# A nanobody meets a phosphoesterase, side chain by side chain

Our target is a calcineurin-like phosphoesterase superfamily protein from Commensalibacter communis, or possibly one domain of it: MTTWFTSDTHFDHKSIITLCNRPFNNVEEMNQTLILNWNKSVKPEDEIYHLGDVCWSKDASPLLSQLNGKKHLIIGNHDSKTIQGASEWTSVHQYKELKIEGTHVVLFHYPIREWAGFYRGSIHLYGHVHGSIEPYENAYDVGVDVCNFAPVDLHSLLKEKITPS

Our starting binder is a nanobody of 120 residues: QVQLQESGGGLVQPGGSLRLSCTASESNISDFVMGWYRQISGKERELVARIIVMIDITDYSDSVKGRFTITRDNTKNTVYLQMNSLKRGDTAVYYCNAENIRRVTEPDIWGQGTQVTVSS

This is the structural model for those sequences.
Amino acid sequence: MTTWFTSDTHFDHKSIITLCNRPFNNVEEMNQTLILNWNKSVKPEDEIYHLGDVCWSKDASPLLSQLNGKKHLIIGNHDSKTIQGASEWTSVHQYKELKIEGTHVVLFHYPIREWAGFYRGSIHLYGHVHGSIEPYENAYDVGVDVCNFAPVDLHSLLKEKITPS
Amino acid sequence: QVQLQESGGGLVQPGGSLRLSCTASESNISDFVMGWYRQISGKERELVARIIVMIDITDYSDSVKGRFTITRDNTKNTVYLQMNSLKRGDTAVYYCNAENIRRVTEPDIWGQGTQVTVSS
Repeated sequence: MTTWFTSDTHFDHKSIITLCNRPFNNVEEMNQTLILNWNKSVKPEDEIYHLGDVCWSKDASPLLSQLNGKKHLIIGNHDSKTIQGASEWTSVHQYKELKIEGTHVVLFHYPIREWAGFYRGSIHLYGHVHGSIEPYENAYDVGVDVCNFAPVDLHSLLKEKITPS
Repeated sequence: QVQLQESGGGLVQPGGSLRLSCTASESNISDFVMGWYRQISGKERELVARIIVMIDITDYSDSVKGRFTITRDNTKNTVYLQMNSLKRGDTAVYYCNAENIRRVTEPDIWGQGTQVTVSS
């Protein structure tokens, strides 16, 4: 069982392709690539935290039902009450703290400068900015725009920070 | 342009209480992480308390836990710091700070500071 993280998939959001220079010809291609990449990584018994901004369509259930894993939402600014209420979510929170193999992790849709356990080396995971801010210590953007359009686990995220693009 | 106006500082005896207020102009505080920092004479500015205003999640330095409480009042666009059981070591200039989480490239906004003196 692995815990995965993603954010800002923006399923069904045609304009996001242009706005974020996503390498897709159309929204159908984007959706299928995101689903494929998610399911390639995430097994049915795994957990995944989506840090928000899930879907442009009001009803996300047709997309969520295709995605593997026990799905947890951290609410972003574009996640409607209908999206939040989808039965496919195992849990829905505005903010969450986890402990993964002894590492304390703080989940919030927005990047913040300091967080619980900051001075003890706690990790902050965020989305929202689509890679538009400079990396900073112990804080990681898990949005698809910076994670090759695929979910990441904590180990891979920490390894890759030493070679930022 | 957002400005922060602090009030409520002053002189108080050990064991006493004060309530600091920080009112924001021209922006809704729910777009911010707001906090109180203090500068004890001869030391670097340090975190006292902060609040993620939109979701009411608070954090405190160890030195003030259980004695100080940060709260928000969105209708007055104000955050408060209730300081109880004050000690001489709490003597400092207290600054309000606001970090815009929706426009993350903007610099932090600081108030001008209010003096708290704990003395008999």

Residues are numbered sequentially along each chain, without an antibody numbering scheme. Every structure and outcome we discuss is a computed view of the interface, and none is a laboratory measurement.

The site is mostly loops. On the target, Y95, Y110 and the strand residue F108 form an aromatic patch, while a loop presents the opposite charges of R113 and E114, followed by W115 and A116.

The starting nanobody covers the aromatic patch with I52, M54, I55 and I57 from CDR2, and I101 and R102 from CDR3. Its R50 pairs with target E114, and its E99 and D108 engage target R113. We compare each candidate with the incumbent, the best design so far.

## The charged loop and the edges of the aromatic patch

We begin in CDR2 with R50→K, and the candidate ranks about level with the starting design. Arginine lies against target E114 and forms a salt bridge with it. Lysine keeps the bridge but gives up the packing. Elsewhere, binder E99 trades its hydrogen bond to the backbone of target R113 for a salt bridge, and binder D59 comes near the like charge of target E114. Either long, positive side chain seems to serve in this setting. The incumbent keeps its arginine.

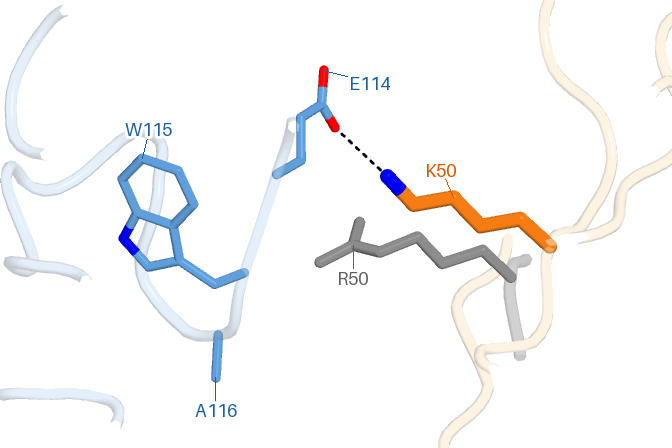
Binder edit R50→K is shown with the old side chain in gray, the new one in orange, and target E114, W115 and A116 in blue. Dashes in these pictures mark polar contacts in a single prediction; a bond that most other predictions lack is treated as absent in the text.

Now take D59→G in CDR2 together with R102→Y in CDR3. The result is a predicted loss. In the incumbent, D59 only grazes target W115 and A116, while R102 rests against target Y110 and hydrogen-bonds to it. The candidate cannot be placed reliably, so we have no new contacts to read. Glycine may loosen the backbone, or a rigid ring may fail to reproduce arginine's reach, but we cannot separate the effects. Neither edit is kept.

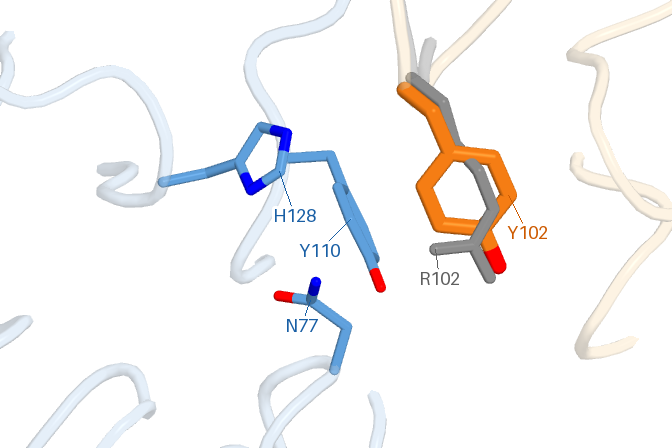
Binder edit R102→Y appears beside target N77, Y110 and H128.

The next candidate combines I57→A in CDR2 with D108→L in CDR3, and the modelled interaction gets stronger. Locally, both positions give something up. Alanine loses the packing that isoleucine had on target Y95, and leucine merely brushes target R113, where aspartate made a salt bridge.

The new contacts arise elsewhere: binder V33 settles against target I112, framework Y37 hydrogen-bonds to target E114, and binder R50 hydrogen-bonds to the backbone of target W115. Perhaps the pair lets the nanobody seat itself better, though neither edit can claim the credit alone. Both enter the new incumbent.

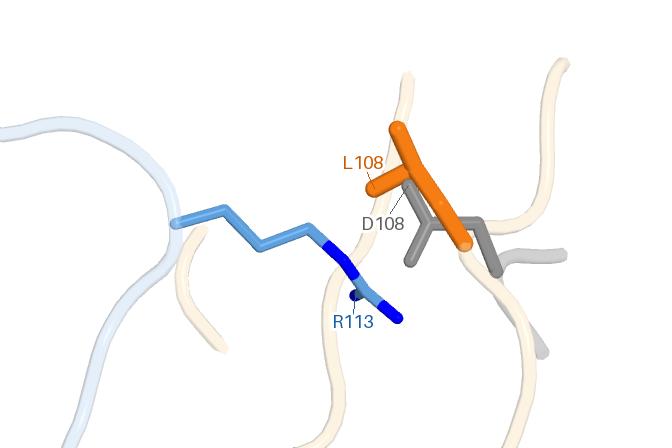
Here is binder edit D108→L, with target R113.

With I52→V in CDR2, the candidate ranks far lower. Isoleucine sits against target Y95 and F108, and with valine no dependable binding arrangement emerges. Both residues are hydrophobic and branched near the backbone, and they differ by just one carbon. The likely lesson is that this position needs the extra reach to fill the space beside those rings. I52 stays.

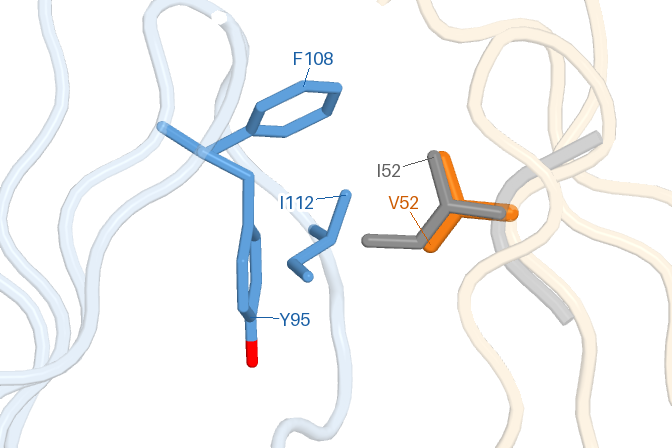
Target Y95, F108 and I112 are drawn around binder edit I52→V.

Suppose we make R50→L and I55→S, both in CDR2. This pair is expected to reduce affinity sharply. The incumbent's R50 lies along target E114 and W115, forming a salt bridge with the first and a hydrogen bond to the backbone of the second. Its I55 covers target Q94, Y95 and F108. The candidate's placement is uncertain, but leucine cannot supply those polar bonds, and serine offers little nonpolar surface. Either change could be responsible, and both are dropped.

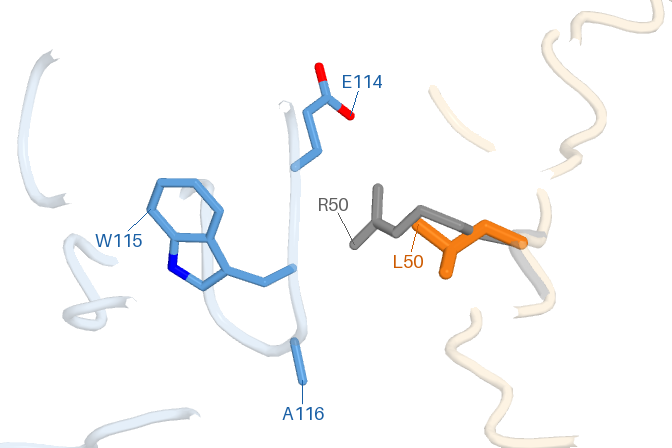
Binder edit R50→L is shown near target E114, W115 and A116, with the variant laid onto the earlier design's pose.

## CDR3 beside target R113, and the aromatic rings

In CDR3, P107→A makes the modelled interaction weaker. Proline and alanine each make only glancing contact with target R113, so the contacts do not explain the difference. Proline restricts the backbone and may help hold CDR3 in a useful shape. The incumbent retains it.

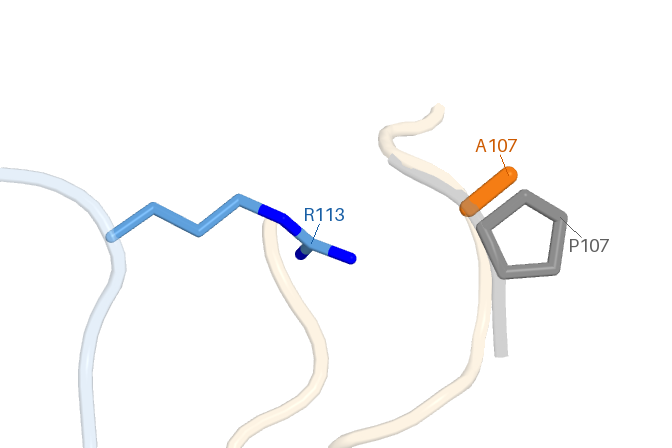
This view pairs binder edit P107→A with target R113.

Next come I55→V in CDR2 and E106→L in CDR3, which together leave the ranking essentially unchanged. Valine still meets target Q94 and Y95, but no longer F108. Binder position 106 hydrogen-bonds to target R113 through its own backbone, so that bond survives the change of side chain. Binder A57 also picks up target Y95, and binder R50 adds a hydrogen bond to the backbone of target E114. The edits could each be neutral, or they could cancel. We carry neither forward.

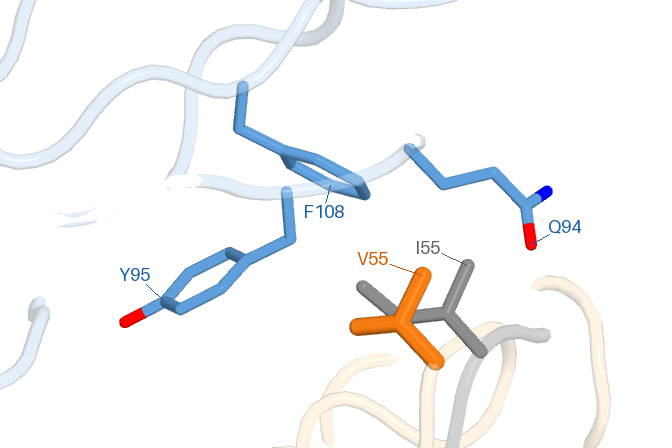
Binder edit I55→V is drawn with target Q94, Y95 and F108.

What about I101→T, in CDR3? It brings a large predicted loss. Isoleucine presses against target F108 and Y110, whereas the threonine candidate has no trustworthy docked position. Threonine keeps the branching but is shorter and carries a hydroxyl. Plausibly it both underfills the space and puts a polar group where the rings favor hydrocarbon. We keep I101.

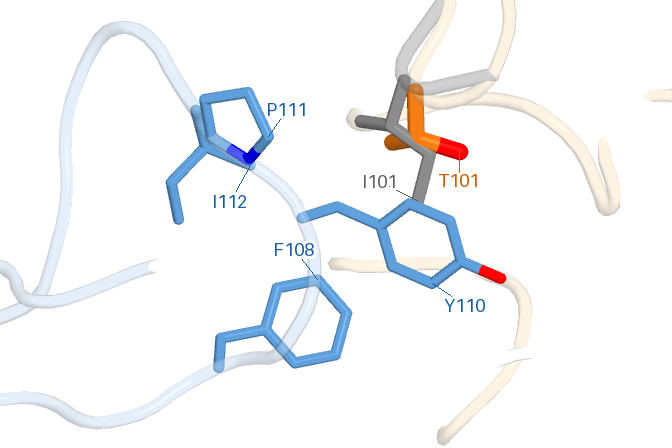
With the variant laid onto the earlier design's pose, binder edit I101→T appears among target F108, Y110, P111 and I112.

## CDR2 between target E114 and Y95

We return to binder position 50 with R50→Y, and the modelled interaction becomes much weaker. Arginine's salt bridge to target E114 depends on a positive charge, which tyrosine lacks. Tyrosine can donate a hydrogen bond, but its stiff ring may not deliver it to the backbone of target W115. With no reliable structure for this candidate, we can only infer that bulk and a hydroxyl are insufficient. The edit is set aside.

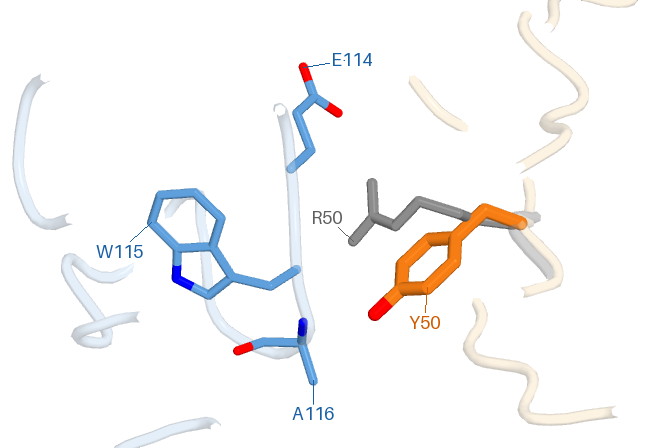
Target E114, W115 and A116 accompany binder edit R50→Y, with the variant superimposed on the earlier design's pose.

Another candidate pairs R50→S with I52→T, and it ranks far below the incumbent. Serine has neither the length nor the charge that arginine brings to target E114 and W115. Threonine is smaller and more polar than the isoleucine lying on target Y95 and F108. The predicted complex is too uncertain to inspect. Both positions have already proved sensitive on their own, so we cannot apportion the loss, and the incumbent stands.

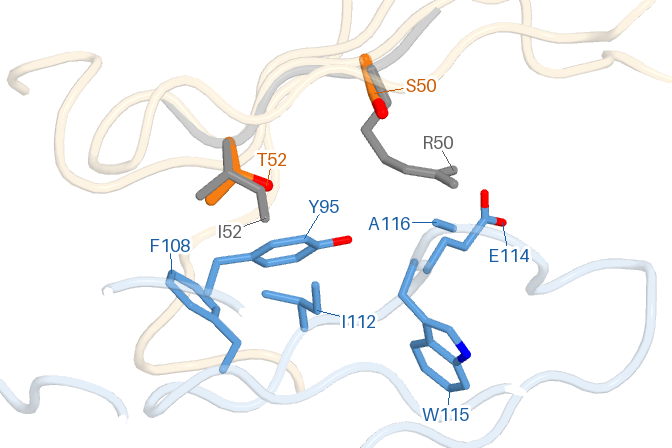
Binder edits R50→S and I52→T are laid onto the earlier design's pose, with target Y95, F108, I112, E114, W115 and A116.

Now consider I55→V by itself. This edit is expected to enhance affinity. Valine meets target Q94, Y95 and F108, just as isoleucine does, and nearby binder A57 comes to rest on target Y95. Binder K65 also approaches target R120, a pairing of like charges that is apparently tolerated.

A slightly smaller side chain may let CDR2 fit more snugly. Since the same edit gave no net change alongside E106→L, we can infer that the leucine offset its benefit there. V55 joins the incumbent.

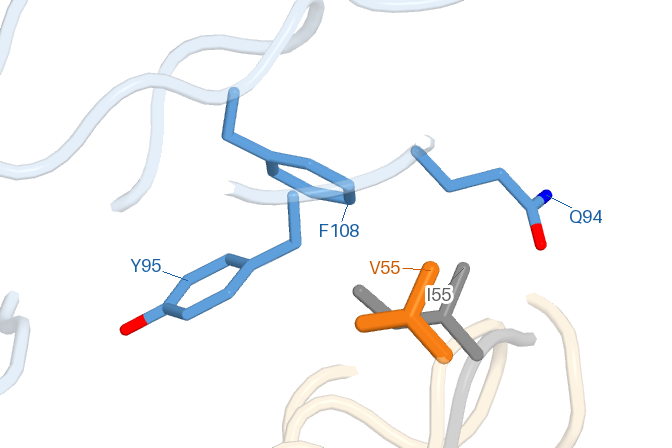
Target Q94, Y95 and F108 frame binder edit I55→V.

Further along CDR2, D59→A ranks lower. In this incumbent the aspartate lies against target A116, while alanine only skims W115 and A116. Binder R50 also loses its hydrogen bond to the backbone of target W115. One reading is that aspartate both touches the target and helps position that arginine. This would fit the earlier predicted loss involving glycine here, although that candidate carried a second edit. D59 remains.

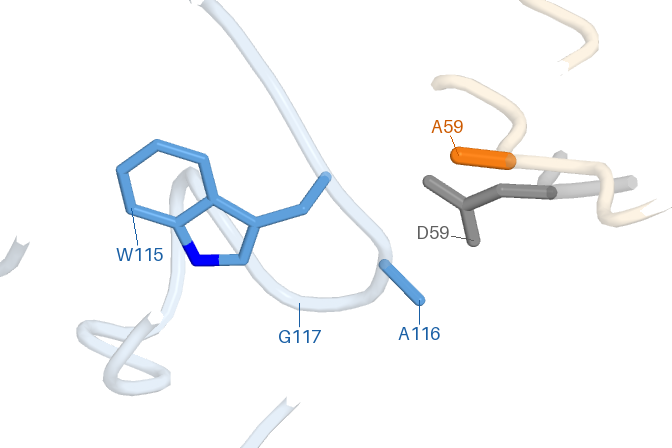
Binder edit D59→A is seen next to target W115, A116 and G117.

With A57→L, also in CDR2, the modelled interaction weakens. Both side chains contact target Y95, so we look further afield. Binder R102 gains a backbone hydrogen bond to target H128, but binder V33 leaves target I112, framework Y37 loses its hydrogen bond to target E114, and framework L47 comes off target Y119.

Recall that those V33 and Y37 contacts appeared when binder position 57 shrank as part of a double edit. Their disappearance suggests that bulk here changes how the whole nanobody sits. We stay with alanine.

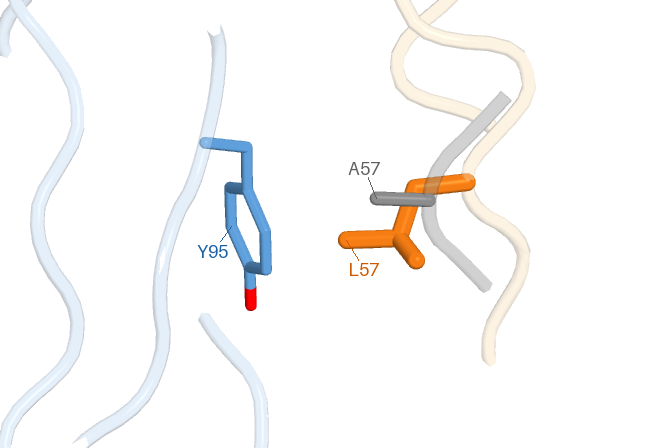
This close-up shows binder edit A57→L and target Y95.

The edit R50→T gives a large predicted loss. Threonine makes only marginal contact with target E114, and arginine's salt bridge, its packing and its hydrogen bond to the backbone of target W115 are all gone. Every candidate with an uncharged residue here has ranked far lower, while lysine held level in the starting design. That pattern points to a need for positive charge on a long side chain. R50 is retained.

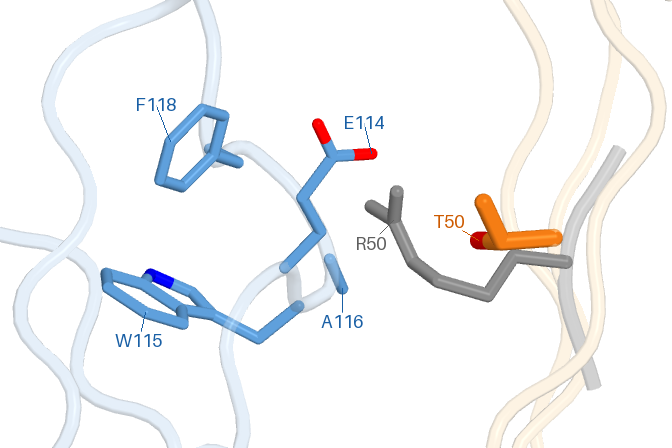
Binder edit R50→T is displayed with target E114, W115, A116 and F118.

## The middle of CDR3

Moving to CDR3, we make T105→L, and the candidate ranks higher. Threonine has no consistent contact with the target. Leucine nestles against target P111, I112, R113 and Y136, and its backbone hydrogen-bonds to R113. Those residues offer plenty of nonpolar surface, including the hydrocarbon stem of the arginine. A longer hydrophobic side chain probably reaches surface that threonine left uncovered, and may steady the backbone for its new bond. The edit is kept.

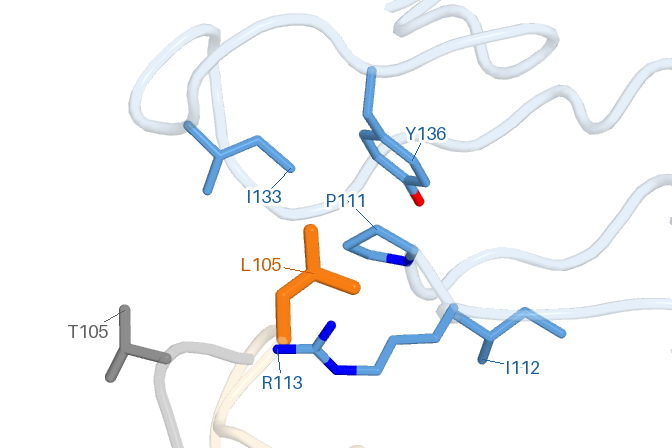
Binder edit T105→L is shown with target P111, I112, R113, I133 and Y136, with the old binder laid onto the new pose.

## The interface as a whole

That candidate is the best design overall, carrying I55→V, I57→A, T105→L and D108→L. It ranks far above the start, and its interface is predicted with confidence.

Here is its sequence: QVQLQESGGGLVQPGGSLRLSCTASESNISDFVMGWYRQISGKERELVARIIVMVDATDYSDSVKGRFTITRDNTKNTVYLQMNSLKRGDTAVYYCNAENIRRVLEPLIWGQGTQVTVSS

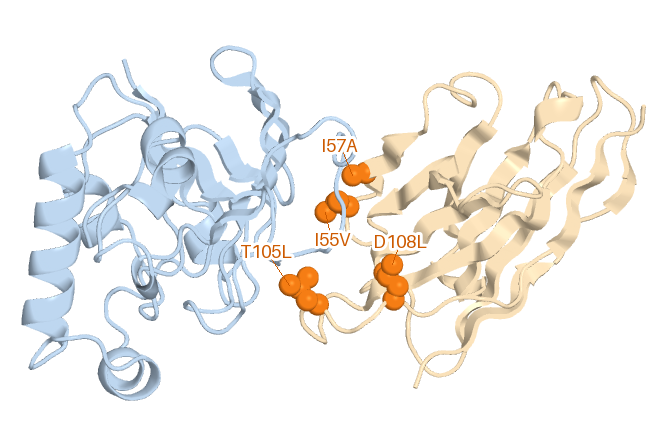
The whole final complex has the target in pale blue and the binder in pale orange, with side chains that differ from the start as orange spheres.

So what does this target want from a binder? At its aromatic patch, the predictions favor closely fitted hydrophobic side chains: binder I52 against target Y95 and F108, and binder I101 against target F108 and Y110, supported by binder M54 and R102. Beside target Y95 they favor less bulk, with valine at binder position 55 and alanine at 57.

At target E114 and W115, they favor a long, positive side chain at binder position 50, accompanied by framework Y37 and with binder D59 against target A116. Around target R113, they favor leucine at binder position 105 and proline at 107, in a loop where binder E99 and the backbones of 105 and 106 supply hydrogen bonds. The salt bridge from binder position 108 appears dispensable, at least alongside alanine at 57.

The changes to avoid, as far as these predictions go, are removing the charge at binder position 50, putting shorter or more polar residues at 52 or 101, adding bulk at 57, and replacing D59 or P107 with alanine just because their own contacts look modest.